# Interface replacements in a minibinder against a nuclear transport factor 2 family protein

The target is a nuclear transport factor 2 family protein from Pseudomonadota.

Target sequence: MDVTLDSIERETEAILAVERRRQHALIAVDLGALDALFAEDLVHVHSTGRVHDKTALLRHIERKRGFIAIERGALTIRIEGAFAVMTGPMRSLMREADGSTAWMPSFVTQVLRRDAHGWRFISFQLTVDREA

Starting minibinder: GKEELIELARRAVAFAKEPAQKGKYSPKEAKYRTYMARQFLDDFLEELADYPEYRDEVVEELRRFMREELADADPEKREAAVRFVEKVVQ

Co-folded model of the target and the binder:
């Protein structure tokens, strides 16, 4: 019996659950849930290249309230010790300042770190798909 | 700060100018550039909310900059772009 494979499957499921909670919390503007999901040293890189730390990102989410829906395709997760790298597509339906809505496909790299309380995000970066 | 606001505004204008150049870009590239222009405009608006004391000066600089940068564009399209930015900033 391979206990290492069972552990990888459990941690992979835990990471996917954390990602689902992030998506739900973004849509609901649940700042308490996001605070629990983001590590204190989070680095978030937006499509424009603008970079937020955790405090700035939470303020941005509260102000913008922009997510209507989030779609992810197939996610690839690699676990190395206390760190995980998750990659995959992301498409978001956003409220824009002018009242319009927009979809734009992207590919996202996220890094998570596990601590005593679970997995938390430490990095998020996306590249917009120019050919979609 | 004020310099950061002006730079964000210039980026928004640059991206808005490029989709207005008819025939230069494929439909997918034009869609991408329009999306990016909106994202830079969103960044500008968020920064402006933190520095409301610069609002009138920056909006006036933005209006002047847009008219200068789009001087060679179709006048109707230039003024429509200026009106769009003014509407979103208000």
């Amino acid at each position: 019996m391979d206990v290492t494979l069972d552990s990888i499957e459990r941690e992979t499921e835990a990471i996917l659950a954390v990602e689902r909670r992030r998506q739900h919390a973004l849509i609901a503007v649940d700042l308490g849930a996001l605070d629990a999901l983001f590590a204190e040293d989070l680095v978030h890189v937006h499509s424009t290249g603008r970079v937020h730390d955790k405090t700035a990102l939470l303020r941005h989410i509260e102000r913008k309230r922009g997510f209507i829906a989030i779609e992810r395709g197939a996610l690839t997760i690699r676990i190395e010790g206390a760190f995980a790298v998750m990659t995959g597509p992301m498409r978001s339906l956003m409220r824009e300042a002018d009242g319009s809505t927009a979809w734009m496909p992207s590919f996202v790299t996220q890094v998570l770190r596990r601590d005593a309380h679970g997995w938390r995000f430490i990095s998020f970066q996306l590249t917009v798909d120019r050919e979609a | 700060g004020k310099e950061e606001l002006i730079e964000l505004a210039r980026r928004a204008v640059a991206f808005a100018k490029e989709p207005a150049q008819k025939g230069k870009y494929s439909p997918k590239e034009a869609k991408y550039r329009t999306y990016m222009a909106r994202q830079f405009l969103d960044d500008f608006l968020e920064e402006l909310a933190d520095y409301p004391e610069y609002r009138d000066e920056v909006v006036e600089e933005l209006r002047r900059f847009m008219r200068e940068e789009l001087a060679d564009a179709d006048p109707e399209k230039r003024e429509a772009a200026v009106r769009f930015v003014e509407k979103v900033v208000q």

All structures and binding changes described here are computational predictions, not experimental observations.

## Helix 2 and the neighbouring target charges

According to the structural model, K31L+D42E+L45M, in binder helix 2, decreases binding. L31 gives up the lysine's contact with target M104, and position 45 stays off the interface. E42, like the aspartate, pairs with target K64 but lies near the negative charge of target E96. Binder D50 also loses its salt bridges, and no single replacement can be blamed.

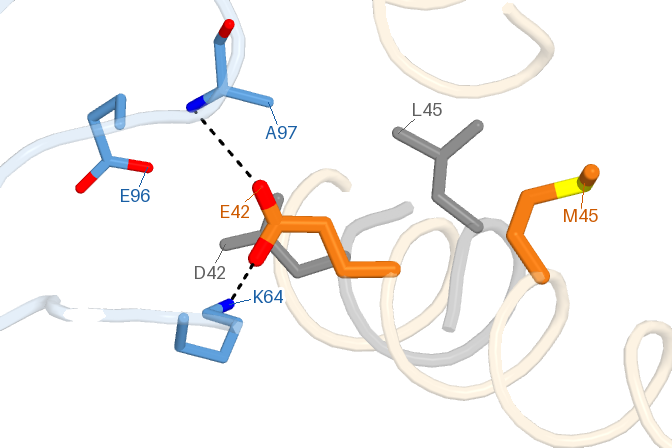
D42E+L45M near target K64, E96 and A97, with old side chains in gray, new ones in orange and target residues in blue. These views use one predicted model apiece and draw its polar contacts as dashes; the discussion ignores those that don't recur across predictions.

For D42S, the predicted change in binding is an increase. Serine exchanges the salt bridge to target K64 for a hydrogen bond, and probably helps by keeping that partner without repelling target E96. This variant becomes the best design so far.

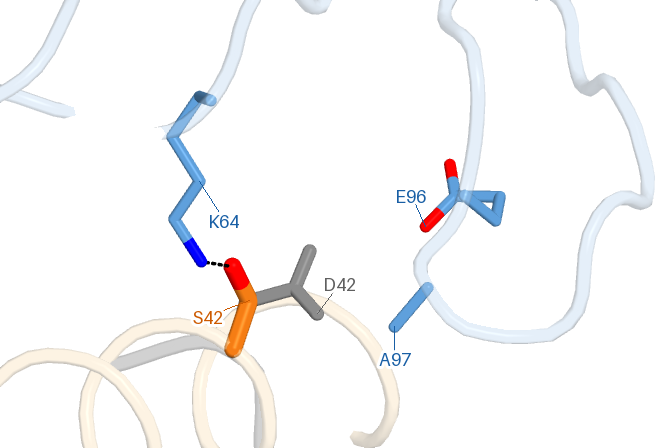
D42S beside target K64, E96 and A97.

The binder bearing K28T+Y32E+E46G is expected to hold the target far more weakly than the best design so far. T28 loses a hydrogen bond to the backbone of target E131, while E32 gains a salt bridge with target R130 but leaves target V128. Glycine at 46 removes a carboxylate that engages target R50, H60 and R63. These losses along helix 2 plausibly add up.

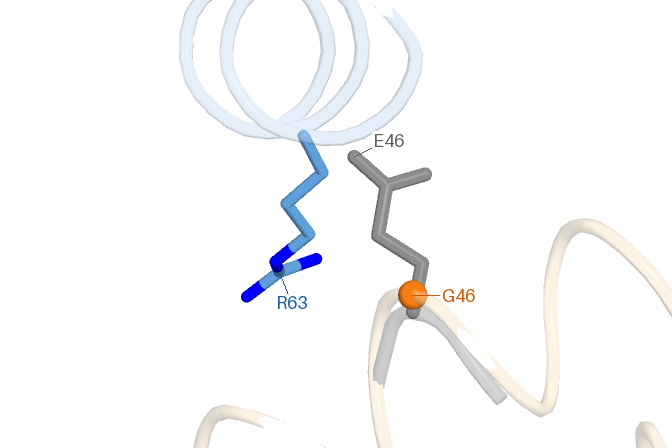
E46G near target R63, with the old binder laid onto the new pose.

## The A97–D98 loop and the basic patch of the target

In the model, V88S decreases binding. This valine in binder helix 4 rests against target A97 and D98, whereas the smaller, polar serine makes no lasting contact. Nonpolar bulk therefore appears useful against this loop.

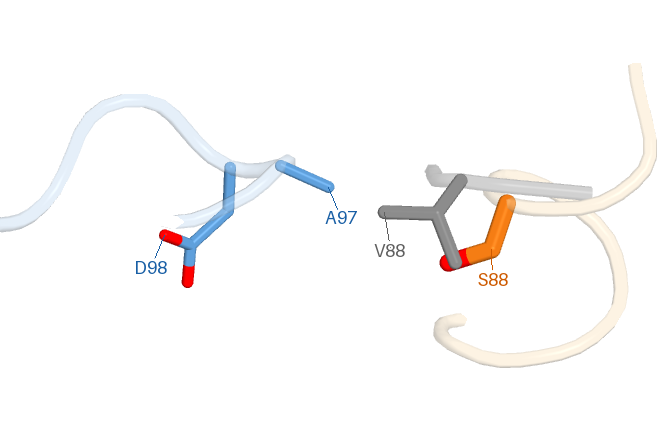
V88S opposite target A97 and D98.

The computed change in binding for A30L+T34K+E46D is negligible. Binder positions 30 and 34 have no stable target partner before or after, and D46 preserves the salt bridges to target R50 and R63. The replacements are not carried forward.

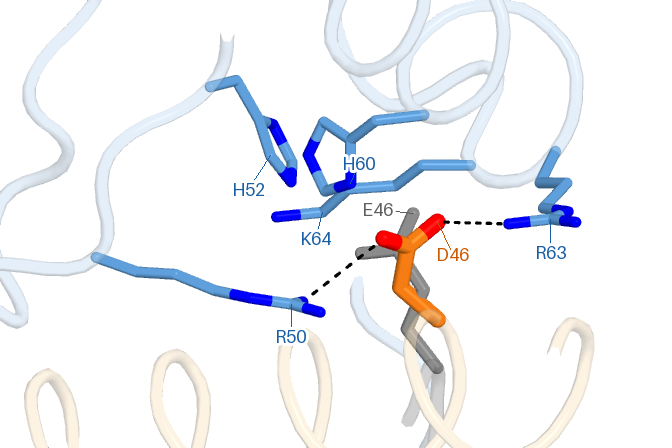
E46D among target R50, H52, H60, R63 and K64.

With E46D alone, the binder is predicted to attach about as well as the best design so far. The shorter acid loses its hydrogen bond and packing with target H60 but still pairs with target R50 and R63, suggesting that charge matters more than length here. Glutamate is retained.

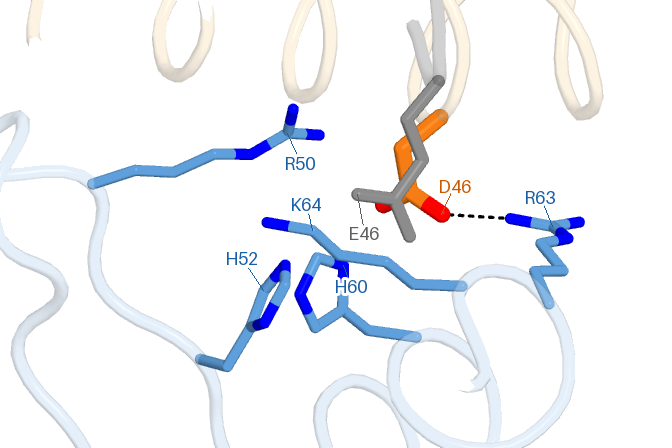
The single replacement E46D, with target R50, H52, H60, R63 and K64.

The structural model indicates that E47D+K87G+V88A decreases binding. Binder D47 keeps the salt bridge to target R50, but the trimmed helix 4 residues release target D98 and only graze target A97. This agrees with V88S, although the individual effects cannot be separated.

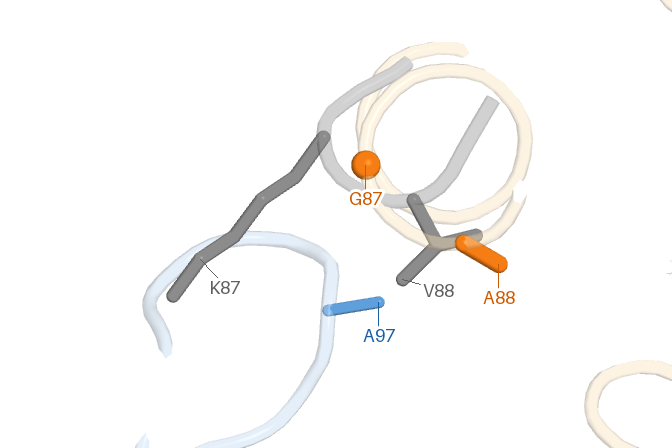
K87G+V88A near target A97, with the old binder superimposed on the new pose.

## The ends of helix 2 and the body of the binder

For K28A+E29L+D43E, the predicted change is a decrease in binding. Early in helix 2, the nonpolar replacements forfeit the hydrogen bond to target E131 and the salt bridge to target R130. E43 still hydrogen-bonds to target T48 but no longer forms a salt bridge with target R50. Any of these losses could contribute.

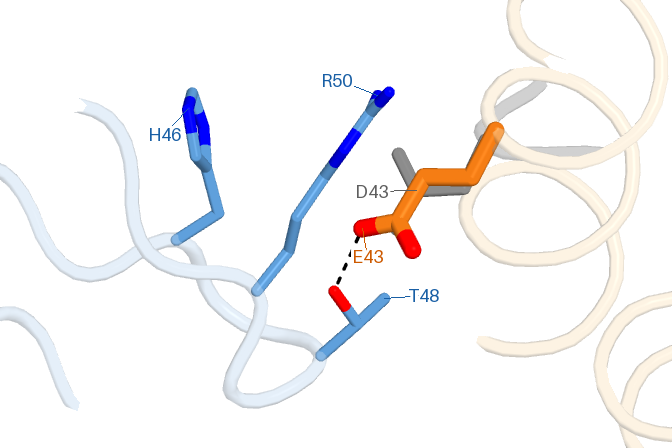
D43E beside target H46, T48 and R50.

The binder bearing E29K+S42G+A49E is predicted to grip the target better than the best design so far. K29 abandons the salt bridge to target R130, and G42 hydrogen-bonds to target K64 through its backbone. Where alanine scarcely reaches target R63, E49 forms a salt bridge, a plausible source of the gain that this variant does not isolate. All three replacements are carried forward.

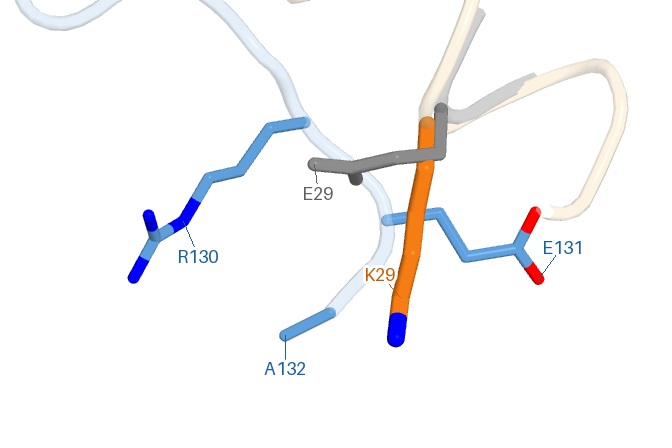
E29K near target R130, E131 and A132.

According to the model, D50Y greatly decreases binding. Binder D50 forms salt bridges with R59 and R63 on a target helix, whereas tyrosine merely lies against R59. An aromatic ring seems a poor substitute for negative charge beside these arginines.

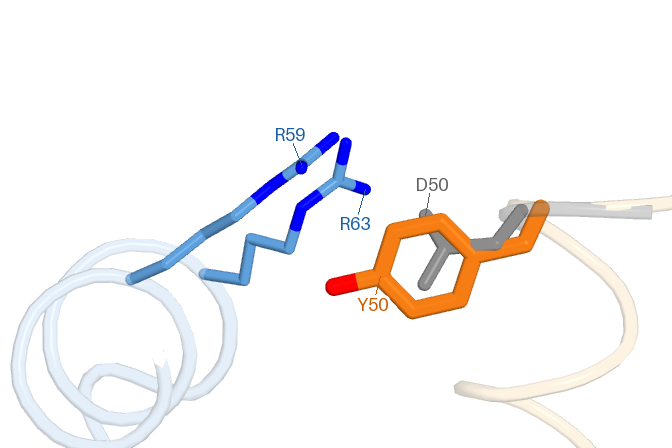
D50Y facing target R59 and R63.

The computed effect of E4Y+K28R+D50E is a decrease in binding. In binder helix 1, Y4 loses the salt bridge to target R50, while binder R28 adds a hydrogen bond to the backbone of target A132. E50 keeps its charge yet disengages from target R59 and R63, hinting that side-chain length matters there, though the other replacements confound this reading.

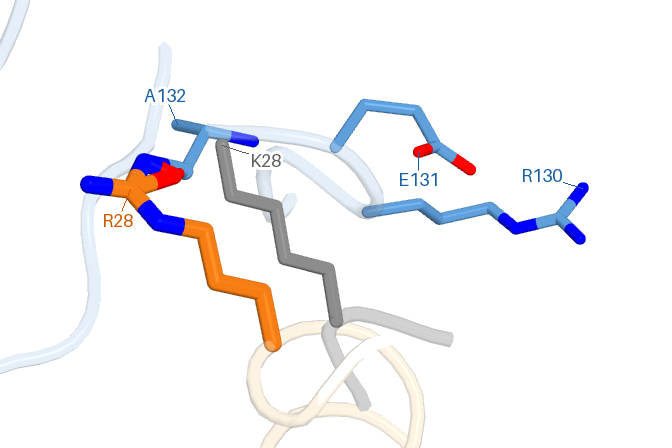
K28R alongside target R130, E131 and A132.

The binder bearing V59I is expected to bind about as well as the best design so far. Neither side chain at this helix 3 position has a persistent target contact, and the extra methyl group appears tolerated. Valine stays.

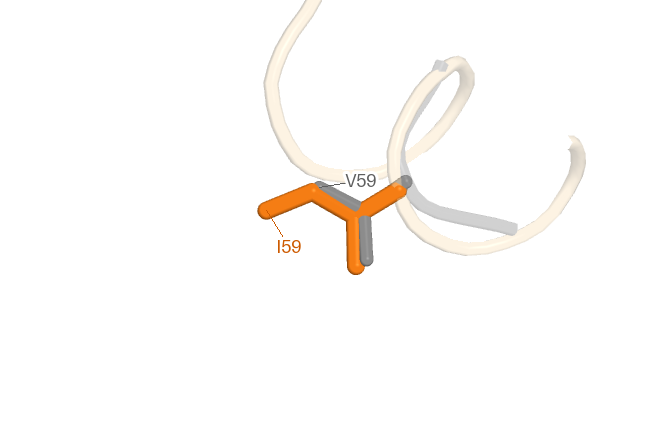
V59I, with no target residue close enough to be drawn.

## Helix 2 along the target's strands, T48 loop and arginines

According to the structural model, Y35I increases binding. Both side chains sit against M104 and V128 in the target's strands, but with isoleucine present, binder Q39 gains a hydrogen bond to target S47 and contact with M104. The compact aliphatic residue may fit this nonpolar surface better and let its neighbour settle closer. Y35I joins the best design so far.

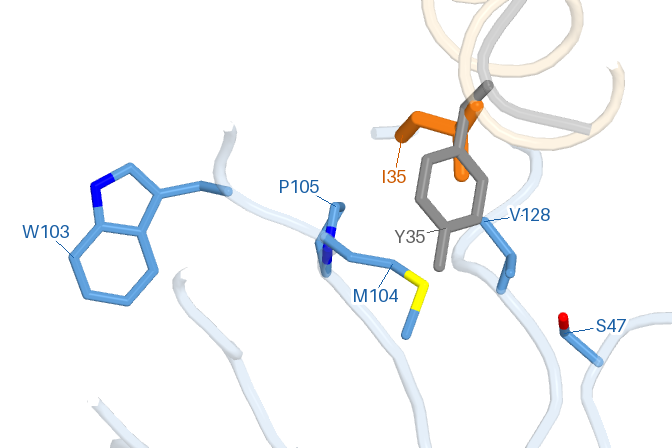
Y35I among target S47, W103, M104, P105 and V128.

For E49M, the predicted change in binding is a decrease. Methionine still touches target R63 but cannot form the salt bridge. This single replacement supports the inference that the charge at binder position 49 contributes to the earlier gain.

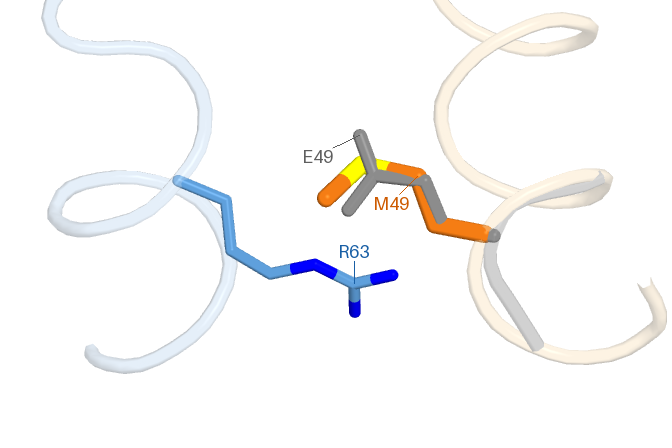
E49M next to target R63.

The binder bearing F40Y is modelled as binding about as well as the best design so far. The ring stays against target T48, and the added hydroxyl hydrogen-bonds to that residue's backbone. The bond may only repay the cost of taking the hydroxyl out of water, and phenylalanine is kept.

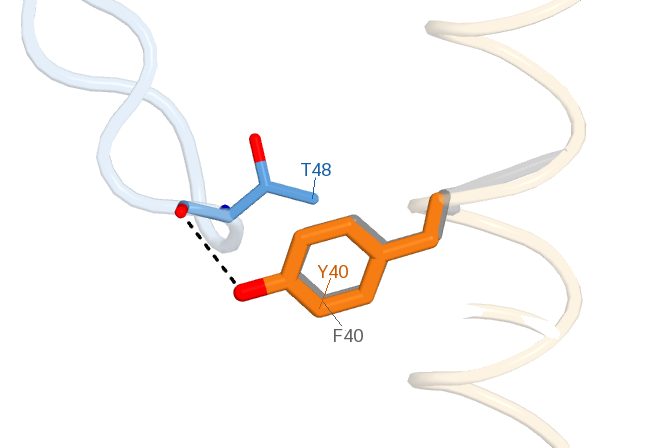
F40Y beside target T48.

In the structural model, Y32L decreases binding. Leucine touches target V128 and R130 just as tyrosine does, so the contacts do not explain the result. A broad aromatic face may simply cover these residues better.

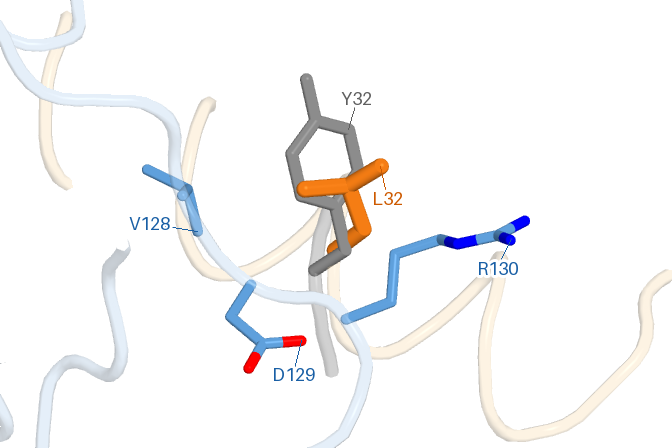
Y32L near target V128, D129 and R130.

The expected effect of D43T is a decrease in binding. Threonine remains against target R50 but loses the aspartate's hydrogen bond and packing with target T48. Salt bridges from binder E4 to target R50 and binder E46 to target R63 also disappear, suggesting that D43 helps seat the surrounding interface.

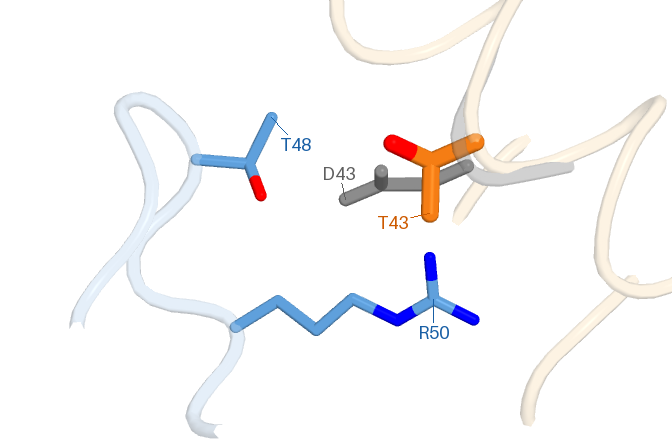
D43T with target T48 and R50.

The binder bearing K29E+E46D+F65W is predicted to hold the target less well than the best design so far. E29 restores the salt bridge to target R130, D46 pairs with target R50 and R63, and W65 in helix 3 stays clear of the target. Although binder K87 loses packing against target D98, the contacts offer no clear explanation. Since E46D alone is roughly neutral in an earlier background, the cause may lie at position 29 or in the bulk of the tryptophan.

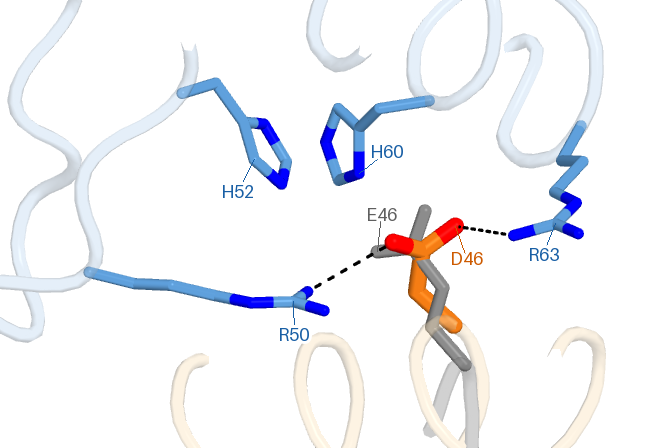
E46D near target R50, H52, H60 and R63.

According to the model, P19F+I35Y+E49A greatly decreases binding. Position 19, in a binder loop, remains off the interface. Y35 still meets target M104 and V128, but binder Q39 loses its hydrogen bond to target S47, and A49 cannot pair with target R63. Both reversions remove features favored in single-replacement variants, and losing the loop proline may add to the cost.

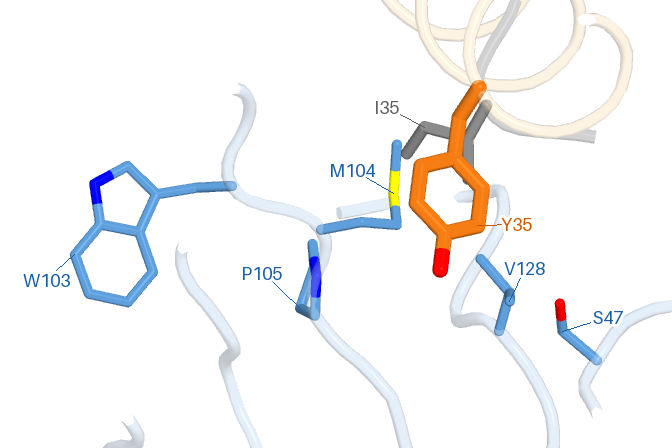
I35Y among target S47, W103, M104, P105 and V128.

## The interface as a whole

The best design overall carries E29K+Y35I+D42G+A49E relative to the start. It is predicted to bind far better than the starting minibinder, and its interface is modelled with confidence.

Final sequence: GKEELIELARRAVAFAKEPAQKGKYSPKKAKYRTIMARQFLGDFLEELEDYPEYRDEVVEELRRFMREELADADPEKREAAVRFVEKVVQ

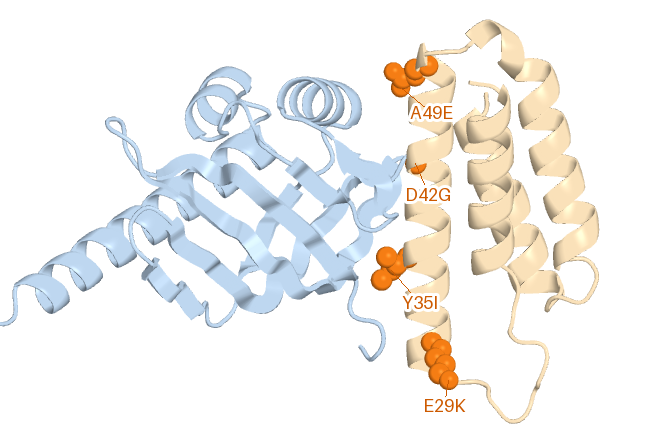
The final complex, with the target in pale blue, the binder in pale orange and side chains that differ from the start as orange spheres.

The predictions favor a binder that presents acidic side chains to target R50, R59 and R63. The clearest cases are binder D50 and E49, together with D43, which also hydrogen-bonds to target T48. Binder E4, E46 and E47 complete this face, and position 46 accepts either acid when changed alone. Binder position 42 is the exception: close to target E96, a small, uncharged residue is preferred.

Against the target's strands, the model favors isoleucine over tyrosine at binder position 35, but tyrosine over leucine at 32. Either phenylalanine or tyrosine serves at binder position 40, while V88 and probably K87 support contact with the target's A97–D98 loop. The predictions argue against removing the charge at binder position 49 or 50, putting threonine at 43 or shrinking the side chain at 88. They also caution that an added hydrogen bond or salt bridge does not by itself ensure stronger predicted binding.